# Tuning an antibody against a cyanobacterial response regulator

The target is a DNA-binding response regulator from Cyanophyceae, possibly just one domain of it: MKSNKTQQEFYCRDLRSNQYPFHLSHREQEVLKLLVEGHSNSEMATLLHLSVSTIKTYIRSLMNKFAVEHRIQIAVFAVRHQMVE

The starting binder is an antibody Fv with a heavy (VH) and a light (VL) variable domain: VH: EVQLQESGPSLVKPSQTLSLTCSVTGDSVTSNLWSWIRKFPGNKLEYMGYIDDEGDINYHPSLKSRISITRDTSKNQYYLQLNSVTTEDTATYYCARGDMDYWGQGTSVTVSS VL: DIVLTQSPATLSVTPGDSVSLSCRASQSVEDHLHWYQQKSHESPRLLIKYATTRQSGIPSRFSGSGSGTDFTLSINSVETEDFGMYFCQQELGDALTFGGGTKLEIK

Structure prediction before any mutation:
């Protein structure tokens, strides 16, 4: 079930970690921020001192946790739910 | 419904190349991450590698010198090639989709003279 | 490579028992730890993803816990269809690896 549609009553103004069915690790939060800022996988890998393969793993984790199918939807989800500045 | 089906030889001689095909229906080989996994006698699983939606490859380090994973988008198939096999490569080989939520049924491969 | 050590190697139980299976990682995998079941003559089946999230269609008697390096799969009131192999798997970093497995068998 896609969480964006069924979960629009998620608290857009209030991100409490235990109100979502998932928790983001520190690395996932860092990748999320850079992804929303529009960085490529190669740029994120350089900035975080990780391999591109590891960045892709975090992106797949974010898609799974947000229940979205495409990379751009990660950014949309994060902005809509005020998970990034 | 996503379905994966392995095909290829069941018997390969030592020093030859093992070539397997995974045929995918219900999804595109360009829209996800596609993996090869094998199970040895004794129930040990080894993740062999993947090809992702961008065509990027990741191989298990112990196999890196002799493994190749490729795809053919027109046939919606992806492939495993394992060079210079020995009897230690005898296993059941599986293809699987990215989250490993869909697996093929597996194909048994014996490496023997 | 991140090594996953599963214990015990074999667990003999009677249906109705509750059990815990352990998976320990050689370095932190955060919550990027998944659990699979494989019954005889079947393909592996994903049970738990990201340490704690039950895959759709998996009975509620299965649950996962842990993070970092120590992970547990719990089965409340084992049923006869639960016997088989259980594997943990991590996907953090470049080399994806499986644990050695735990065999759940009838006593």
């Amino acid at each position: 079930m896609k969480s964006n549609k069924t979960q629009q009553e998620f608290y857009c103004r209030d991100l409490r970690s235990n109100q979502y069915p998932f928790h983001l690790s520190h690395r996932e939060q860092e990748v999320l921020k850079l992804l929303v800022e529009g960085h490529s996988n190669s740029e994120m890998a350089t900035l975080l001192h990780l391999s591109v393969s590891t960045i892709k793993t975090y992106i797949r984790s974010l898609m799974n946790k947000f229940a979205v199918e495409h990379r751009i939807q990660i950014a949309v989800f994060a902005v809509r739910h005020q998970m990034v500045e | 419904e996503v379905q994966l089906q392995e095909s290829g030889p069941s018997l390969v001689k030592p020093s030859q190349t093992l070539s397997l095909t995974c045929s995918v229906t219900g999804d595109s080989v360009t829209s996800n991450l596609w993996s090869w996994i094998r199970k040895f006698p004794g129930n040990k699983l080894e993740y062999m590698g993947y090809i992702d939606d961008e065509g990027d490859i990741n191989y298990h380090p112990s196999l890196k010198s002799r493994i190749s994973i490729t795809r053919d988008t027109s046939k919606n198939q992806y492939y495993l090639q394992l060079n210079s096999v020995t009897t230690e490569d005898t296993a059941t080989y599986y293809c699987a989709r990215g989250d490993m939520d869909y697996w093929g049924q597996g194909t048994s491969v014996t490496v023997s003279s | 490579d991140i090594v996953l050590t599963q214990s015990p190697a074999t667990l003999s139980v009677t249906p109705g028992d509750s059990v815990s299976l352990s998976c320990r990682a050689s370095q932190s995998v955060e919550d990027h730890l998944h659990w699979y079941q494989q019954k005889s003559h079947e393909s592996p089946r994903l049970l738990i993803k990201y340490a704690t999230t039950r895959q759709s269609g998996i009975p509620s008697r299965f649950s996962g816990s842990g993070s970092g390096t120590d992970f547990t799969l719990s089965i409340n009131s084992v049923e006869t269809e639960d016997f088989g192999m259980y594997f943990c798997q991590q996907e953090l970093g470049d080399a994806l690896t499986f644990g050695g497995g735990t065999k759940l068998e009838i006593k």

Residues are numbered sequentially along each chain, and antibody residues carry the label VH or VL. Nothing here has been made or tested in a laboratory, so all structures and effects on binding are predictions.

The site is mostly helical. Target R27, E28, S53, K56, T57, Y58, R60, S61, N64 and K65 lie in helices, while P21, H23 and S25 lie in loops. At the start, acidic residues of CDR-H2 face target K56, and the light chain covers the surface around target E28, Y58, S61, N64 and K65. Each step makes one or two substitutions in the best design so far.

## Step 1: VL H32->L/Y50->R

Binding after VL H32->L/Y50->R is predicted to be sharply reduced. In the starting design, VL H32 in CDR-L1 hydrogen-bonds to target E28 and rests against Y58, while VL Y50 in CDR-L2 lies over target S61, N64 and K65.

The variant has no reliable docked structure, so its new contacts are unknown. Leucine cannot keep the hydrogen bond, and arginine would bring a positive charge close to target K65. Either could be responsible, and both are dropped.

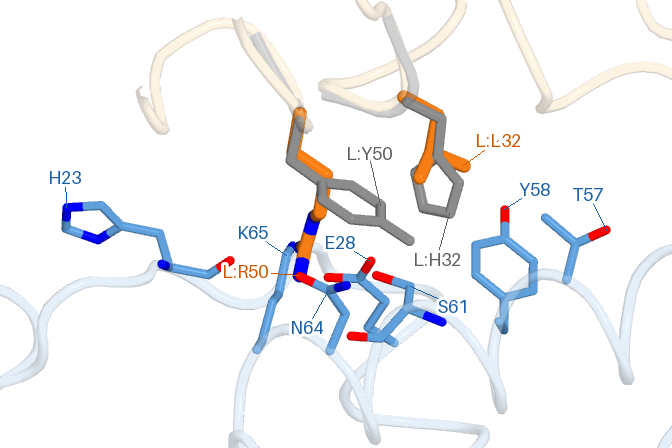
VL H32->L/Y50->R overlaid on the earlier pose near target E28, Y58, S61, N64 and K65, with old side chains in gray, new ones in orange and target residues in blue. Each close-up shows one of several predicted models, with close polar atoms joined by dashes; the description keeps to bonds found in a majority of the models.

## Step 2: VL K49->S

Carrying VL K49->S, the modelled complex appears far less stable than the starting design. VL K49 is a framework residue just before CDR-L2, yet it forms a hydrogen bond to target N64.

With serine, the antibody finds no convincing position on the target. Serine can also donate a hydrogen bond, but it is probably too short to stand in for lysine. The lysine stays.

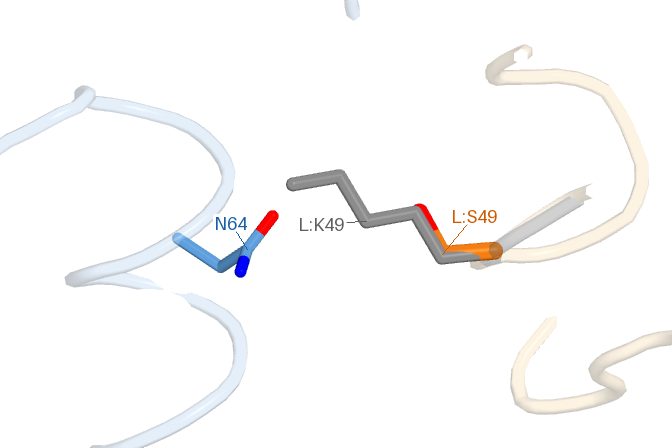
VL K49->S placed on the earlier pose, beside target N64.

## Step 3: VH N58->S/VL D94->S

Once VH N58->S/VL D94->S is in the sequence, affinity is expected to be much lower. VH N58 in CDR-H2 hydrogen-bonds to target S53, and VL D94 in CDR-L3 does the same with target S51.

Both replacements remain polar but have less reach, and the variant's binding mode is unresolved. Shortening may break either bond, though the pair cannot show which substitution matters. Neither is kept.

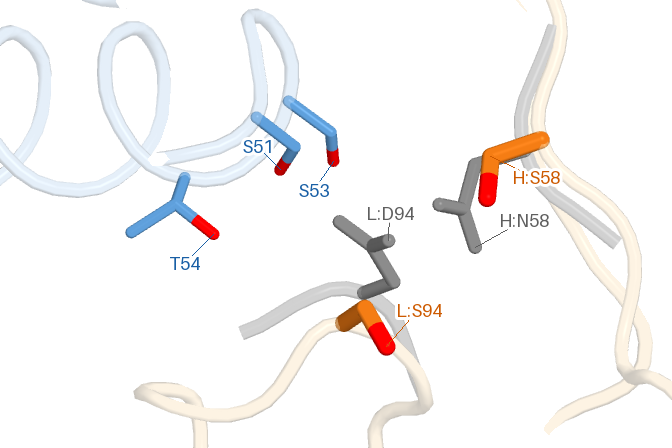
VH N58->S/VL D94->S superimposed on the earlier pose, with target S51, S53 and T54.

## Step 4: VH Y50->F/VL D31->V

Predicted binding falls steeply after VH Y50->F/VL D31->V. Beforehand, VH Y50 in CDR-H2 hydrogen-bonds to target S53. VL D31 in CDR-L1 forms a salt bridge with target K65, although it also sits near the like charge of target E28.

Phenylalanine lacks the tyrosine hydroxyl, and valine gives up the salt bridge along with any repulsion. No dependable pose emerges, so the loss of polar partners is only a plausible explanation. The pair is discarded.

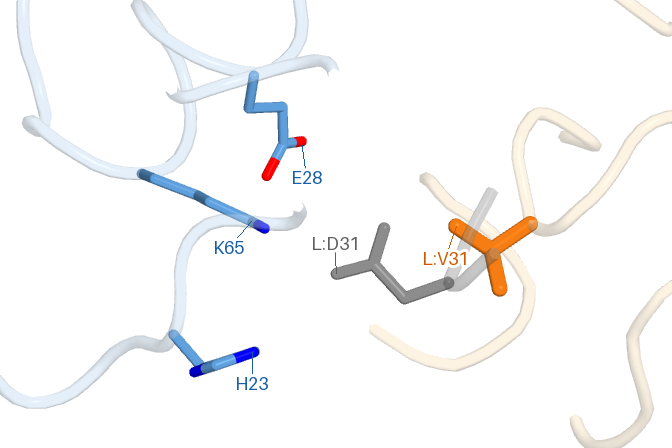
VL D31->V with target H23, E28 and K65.

## Step 5: VL Y50->S

With VL Y50->S, the complex is computed to be far less stable than the best design so far, and its arrangement is uncertain. Serine retains a hydroxyl but loses the ring that covers target S61, N64 and K65.

Because this substitution comes alone, the effect belongs to this position. A need for a broad aromatic face would also fit the arginine result in step 1. The tyrosine remains.

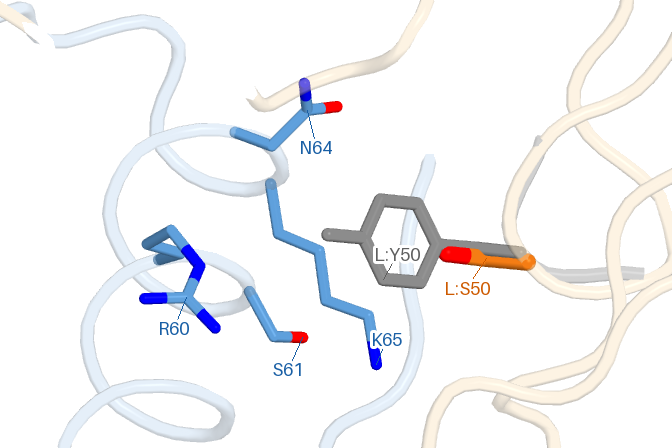
VL Y50->S set on the earlier pose, with target R60, S61, N64 and K65.

## Step 6: VL H32->Y/K49->E

With VL H32->Y/K49->E in place, affinity is predicted to be much lower. The original residues hydrogen-bond to target E28 and N64, respectively, and the variant cannot be placed with confidence.

Tyrosine is larger than histidine and may fit poorly beside target E28 and Y58. Glutamate reverses the charge of VL K49 and removes its hydrogen-bond donor. Since step 2 shows that losing this lysine can be costly on its own, the result says little about the tyrosine. Both are set aside.

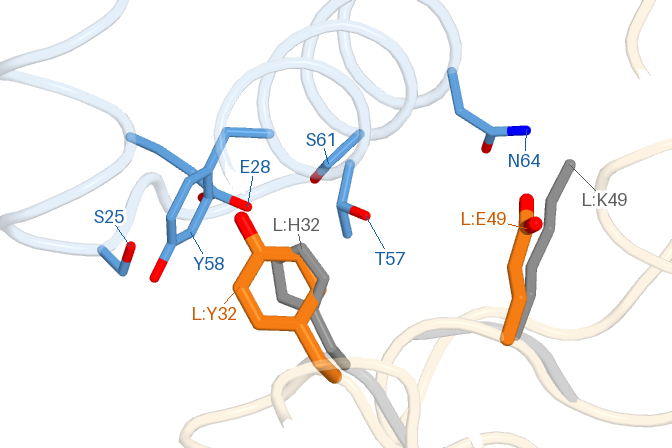
VL H32->Y/K49->E overlaid on the earlier pose, with target E28, Y58, S61 and N64.

## Step 7: VH E54->D/M100->L

Binding after VH E54->D/M100->L is predicted to improve. VH position 54 in CDR-H2 forms a salt bridge with target K56 both as glutamate and as aspartate. VH position 100 in CDR-H3 has no lasting target contact with either side chain. Elsewhere, the hydrogen bond from VL D94 to target S51 disappears.

These contacts do not explain the gain. Aspartate may hold the same charge with less flexibility, or leucine may suit the antibody's internal packing. Both substitutions are carried forward.

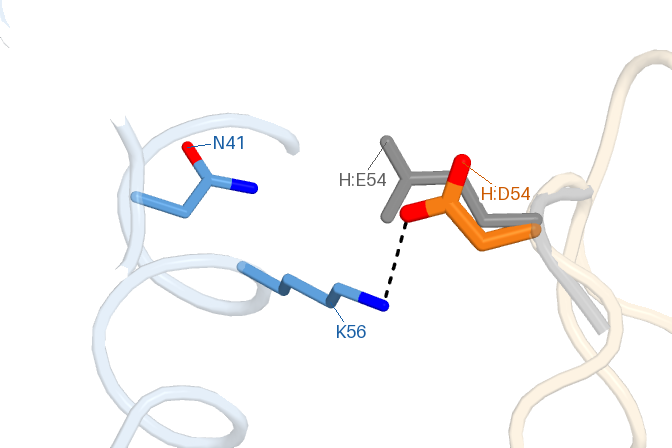
VH E54->D with target N41 and K56.

## Step 8: VL Y50->R/E91->H

Carrying VL Y50->R/E91->H, the modelled complex appears much less stable than the step 7 design. In that design, VL E91 in CDR-L3 lies against target T57, and VL Y50 is still in place.

The variant yields no trustworthy pose. Removing the tyrosine ring is a likely cause, as in step 5, so the effect of histidine at VL 91 remains unknown. Neither substitution is retained.

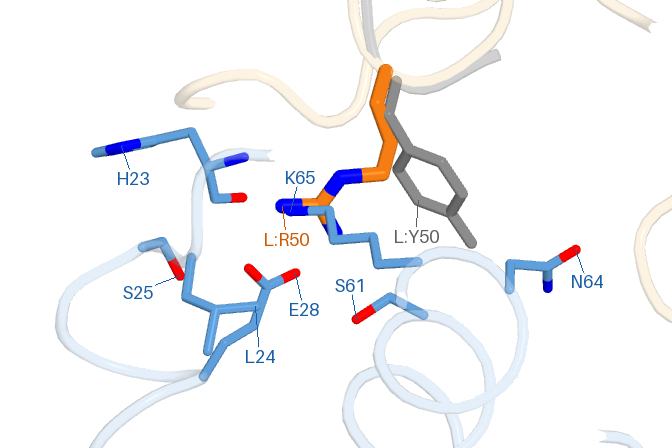
VL Y50->R placed on the earlier pose, with target H23, E28, S61, N64 and K65.

## Step 9: VH D56->Y

Once VH D56->Y is introduced, expected affinity is far lower. VH D56 belongs to the acidic cluster in CDR-H2 and forms a salt bridge with target K56.

Tyrosine removes the charge and adds bulk, and the variant has no well-defined docking. The neighboring acids apparently cannot compensate, which suggests that a compact carboxylate suits this spot. The aspartate is kept.

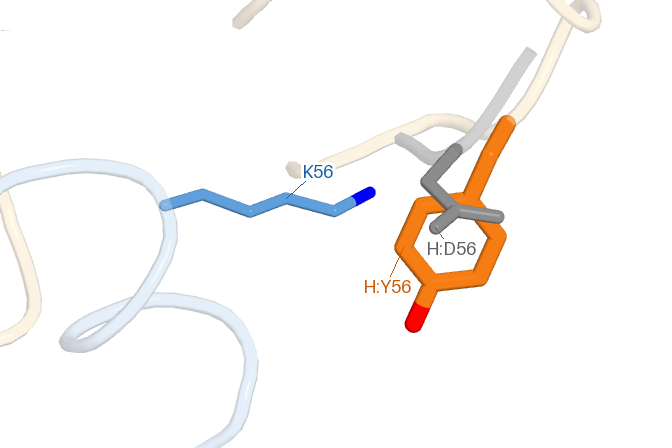
VH D56->Y superimposed on the earlier pose, next to target K56.

## Step 10: VL E30->H

Binding is predicted to weaken greatly after VL E30->H. The glutamate, in CDR-L1, both hydrogen-bonds to target Y58 and leans against it.

Histidine can form hydrogen bonds too, but its shape differs and it lacks the negative charge, which may matter with target R27 nearby. That is an inference, since no reliable structure of this complex is available. The substitution is dropped.

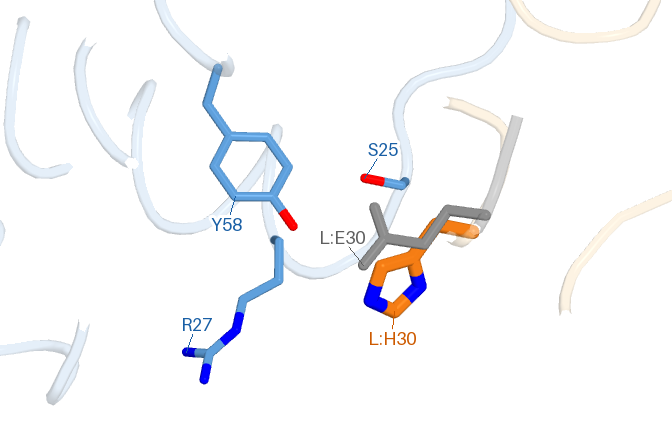
VL E30->H with target S25, R27 and Y58.

## Step 11: VL L92->Y

With VL L92->Y, the computed complex looks far less stable than the best design so far. VL L92 in CDR-L3 provides a nonpolar surface against target Y58.

An aromatic ring can be a good partner for tyrosine, but here the antibody no longer settles into a clear pose. The space, bordered by VL E30 and H32 on the same target residue, may be too tight for a larger side chain. The leucine stays.

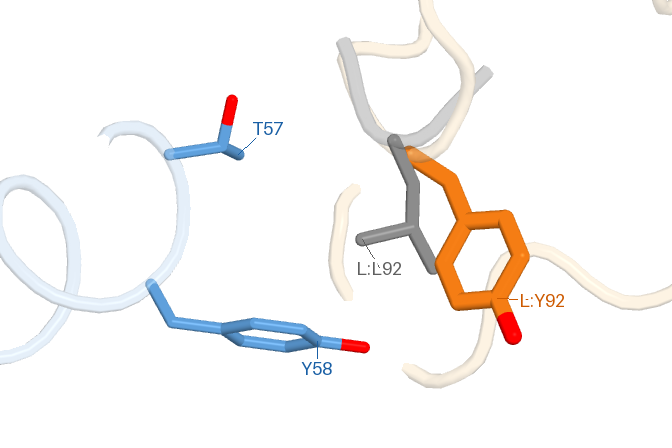
VL L92->Y set on the earlier pose, with target T57 and Y58.

## Step 12: VL L96->R

Once VL L96->R is in the sequence, affinity is predicted to be higher. The leucine in CDR-L3 makes no sustained contact with the target, and the longer arginine just grazes target T57.

So faint a contact hardly accounts for the gain, and an indirect effect on the surrounding loops is possible. The substitution comes alone, so it earns the credit and joins the design.

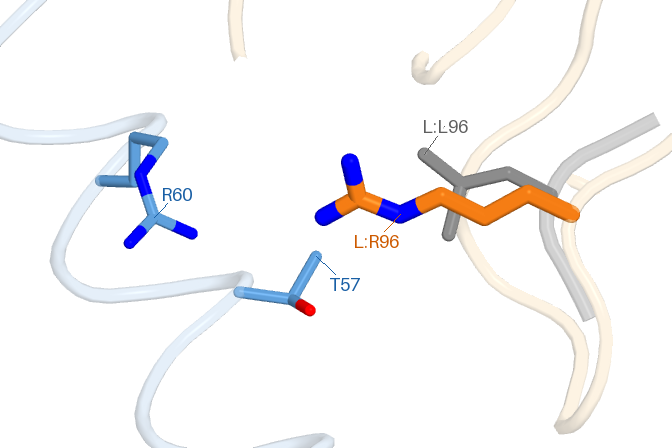
VL L96->R with target T57 and R60.

## Step 13: VH I57->T/D99->I

Predicted binding improves after VH I57->T/D99->I. VH position 57 in CDR-H2 has no regular target contact before or after. In CDR-H3, VH D99 hydrogen-bonds to target N64, whereas isoleucine only brushes it.

Meanwhile, VL H32 gains packing against target E28 and S61, plus a hydrogen bond to S61. A closer fit of the light chain may outweigh the lost bond, though it cannot be assigned to either substitution. Both are carried forward.

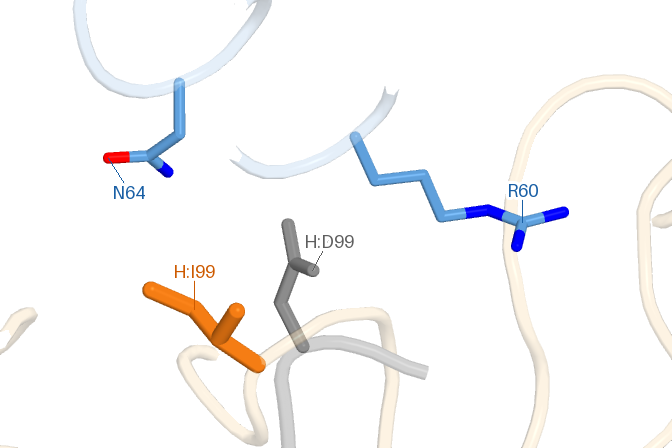
VH D99->I with target R60 and N64.

## Step 14: VH D53->Y/VL D31->N

Carrying VH D53->Y/VL D31->N, the modelled complex appears far less stable than the step 13 design. VH D53 in CDR-H2 has a salt bridge with target R60, which tyrosine trades for marginal contact with target N41 and K56. Asparagine at VL 31 removes the like-charge pairing with target E28, but also the salt bridge with K65, and only skims both residues.

VL H32 also loses the contacts it gained in step 13. The missing salt bridges are a likely cause, consistent with step 4, although their shares cannot be separated. The pair is discarded.

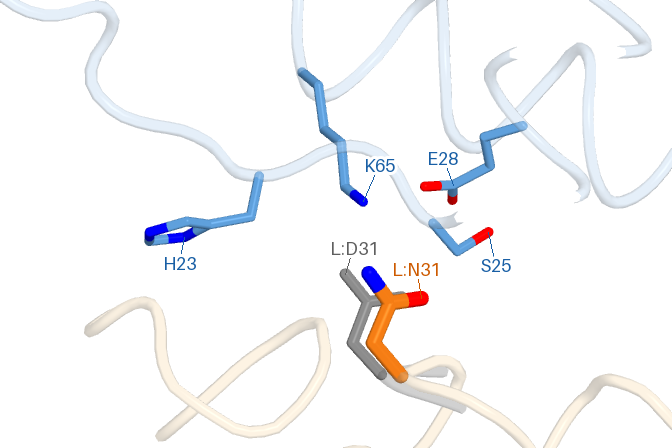
VL D31->N with target H23, S25, E28 and K65.

## Step 15: VL E91->K/L92->W

With VL E91->K/L92->W in place, affinity is expected to be much lower. Beforehand, VL E91 makes only light contact with target T57, and VL L92 sits against target Y58.

The variant's pose is undetermined. Tryptophan may crowd target Y58, as tyrosine may in step 11, and the charge reversal at VL 91 could add to the cost. Neither is kept.

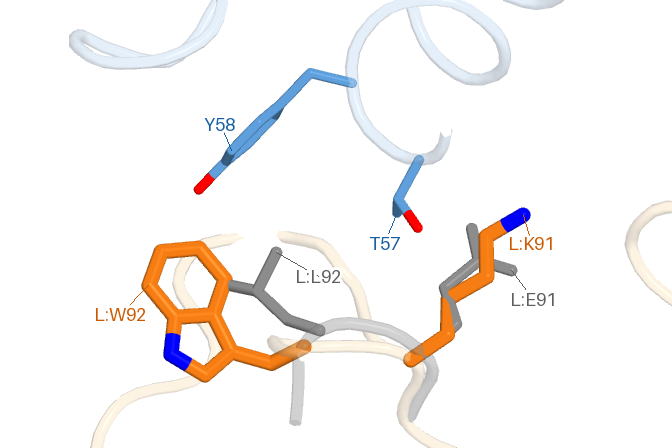
VL E91->K/L92->W overlaid on the earlier pose, with target T57 and Y58.

## The resulting design

The best design overall comes from step 13 and combines VH E54->D/I57->T/D99->I/M100->L with VL L96->R: VH: EVQLQESGPSLVKPSQTLSLTCSVTGDSVTSNLWSWIRKFPGNKLEYMGYIDDDGDTNYHPSLKSRISITRDTSKNQYYLQLNSVTTEDTATYYCARGILDYWGQGTSVTVSS VL: DIVLTQSPATLSVTPGDSVSLSCRASQSVEDHLHWYQQKSHESPRLLIKYATTRQSGIPSRFSGSGSGTDFTLSINSVETEDFGMYFCQQELGDARTFGGGTKLEIK

It is predicted to bind far better than the starting antibody, and its modelled interface is of moderate confidence.

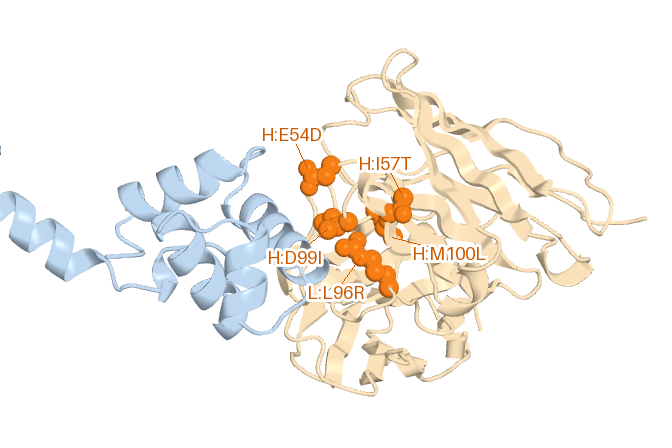
The whole final complex, with the target in pale blue, the antibody in pale orange and the side chains that differ from the start as orange spheres.

## What this target wants from a binder

The predictions favor short acidic side chains facing the target's basic residues. VH D52, D54 and D56 pair with target K56, VH D52 and D53 with R60, and VL D31 with K65. VH L33 adds packing against target R60, and VH Y50 offers a hydrogen bond to S53.

Around target Y58, they favor glutamate at VL 30, a medium-sized aliphatic residue at VL 92 and histidine at VL 32, which also hydrogen-bonds to target E28 and S61. Around target N64, they favor an aromatic ring at VL 50 and a long hydrogen-bond donor at VL 49. Support is firmest for VH D56 and VL E30, K49, Y50 and L92, each of which is changed on its own.

The predictions argue against neutralizing the acids that form salt bridges, replacing VL K49 or Y50, or putting a large aromatic residue at VL 92. The gains come from steps that keep the main contacts while shortening an acid or changing positions with little or no target contact, in one case alongside giving up the hydrogen bond from VH D99.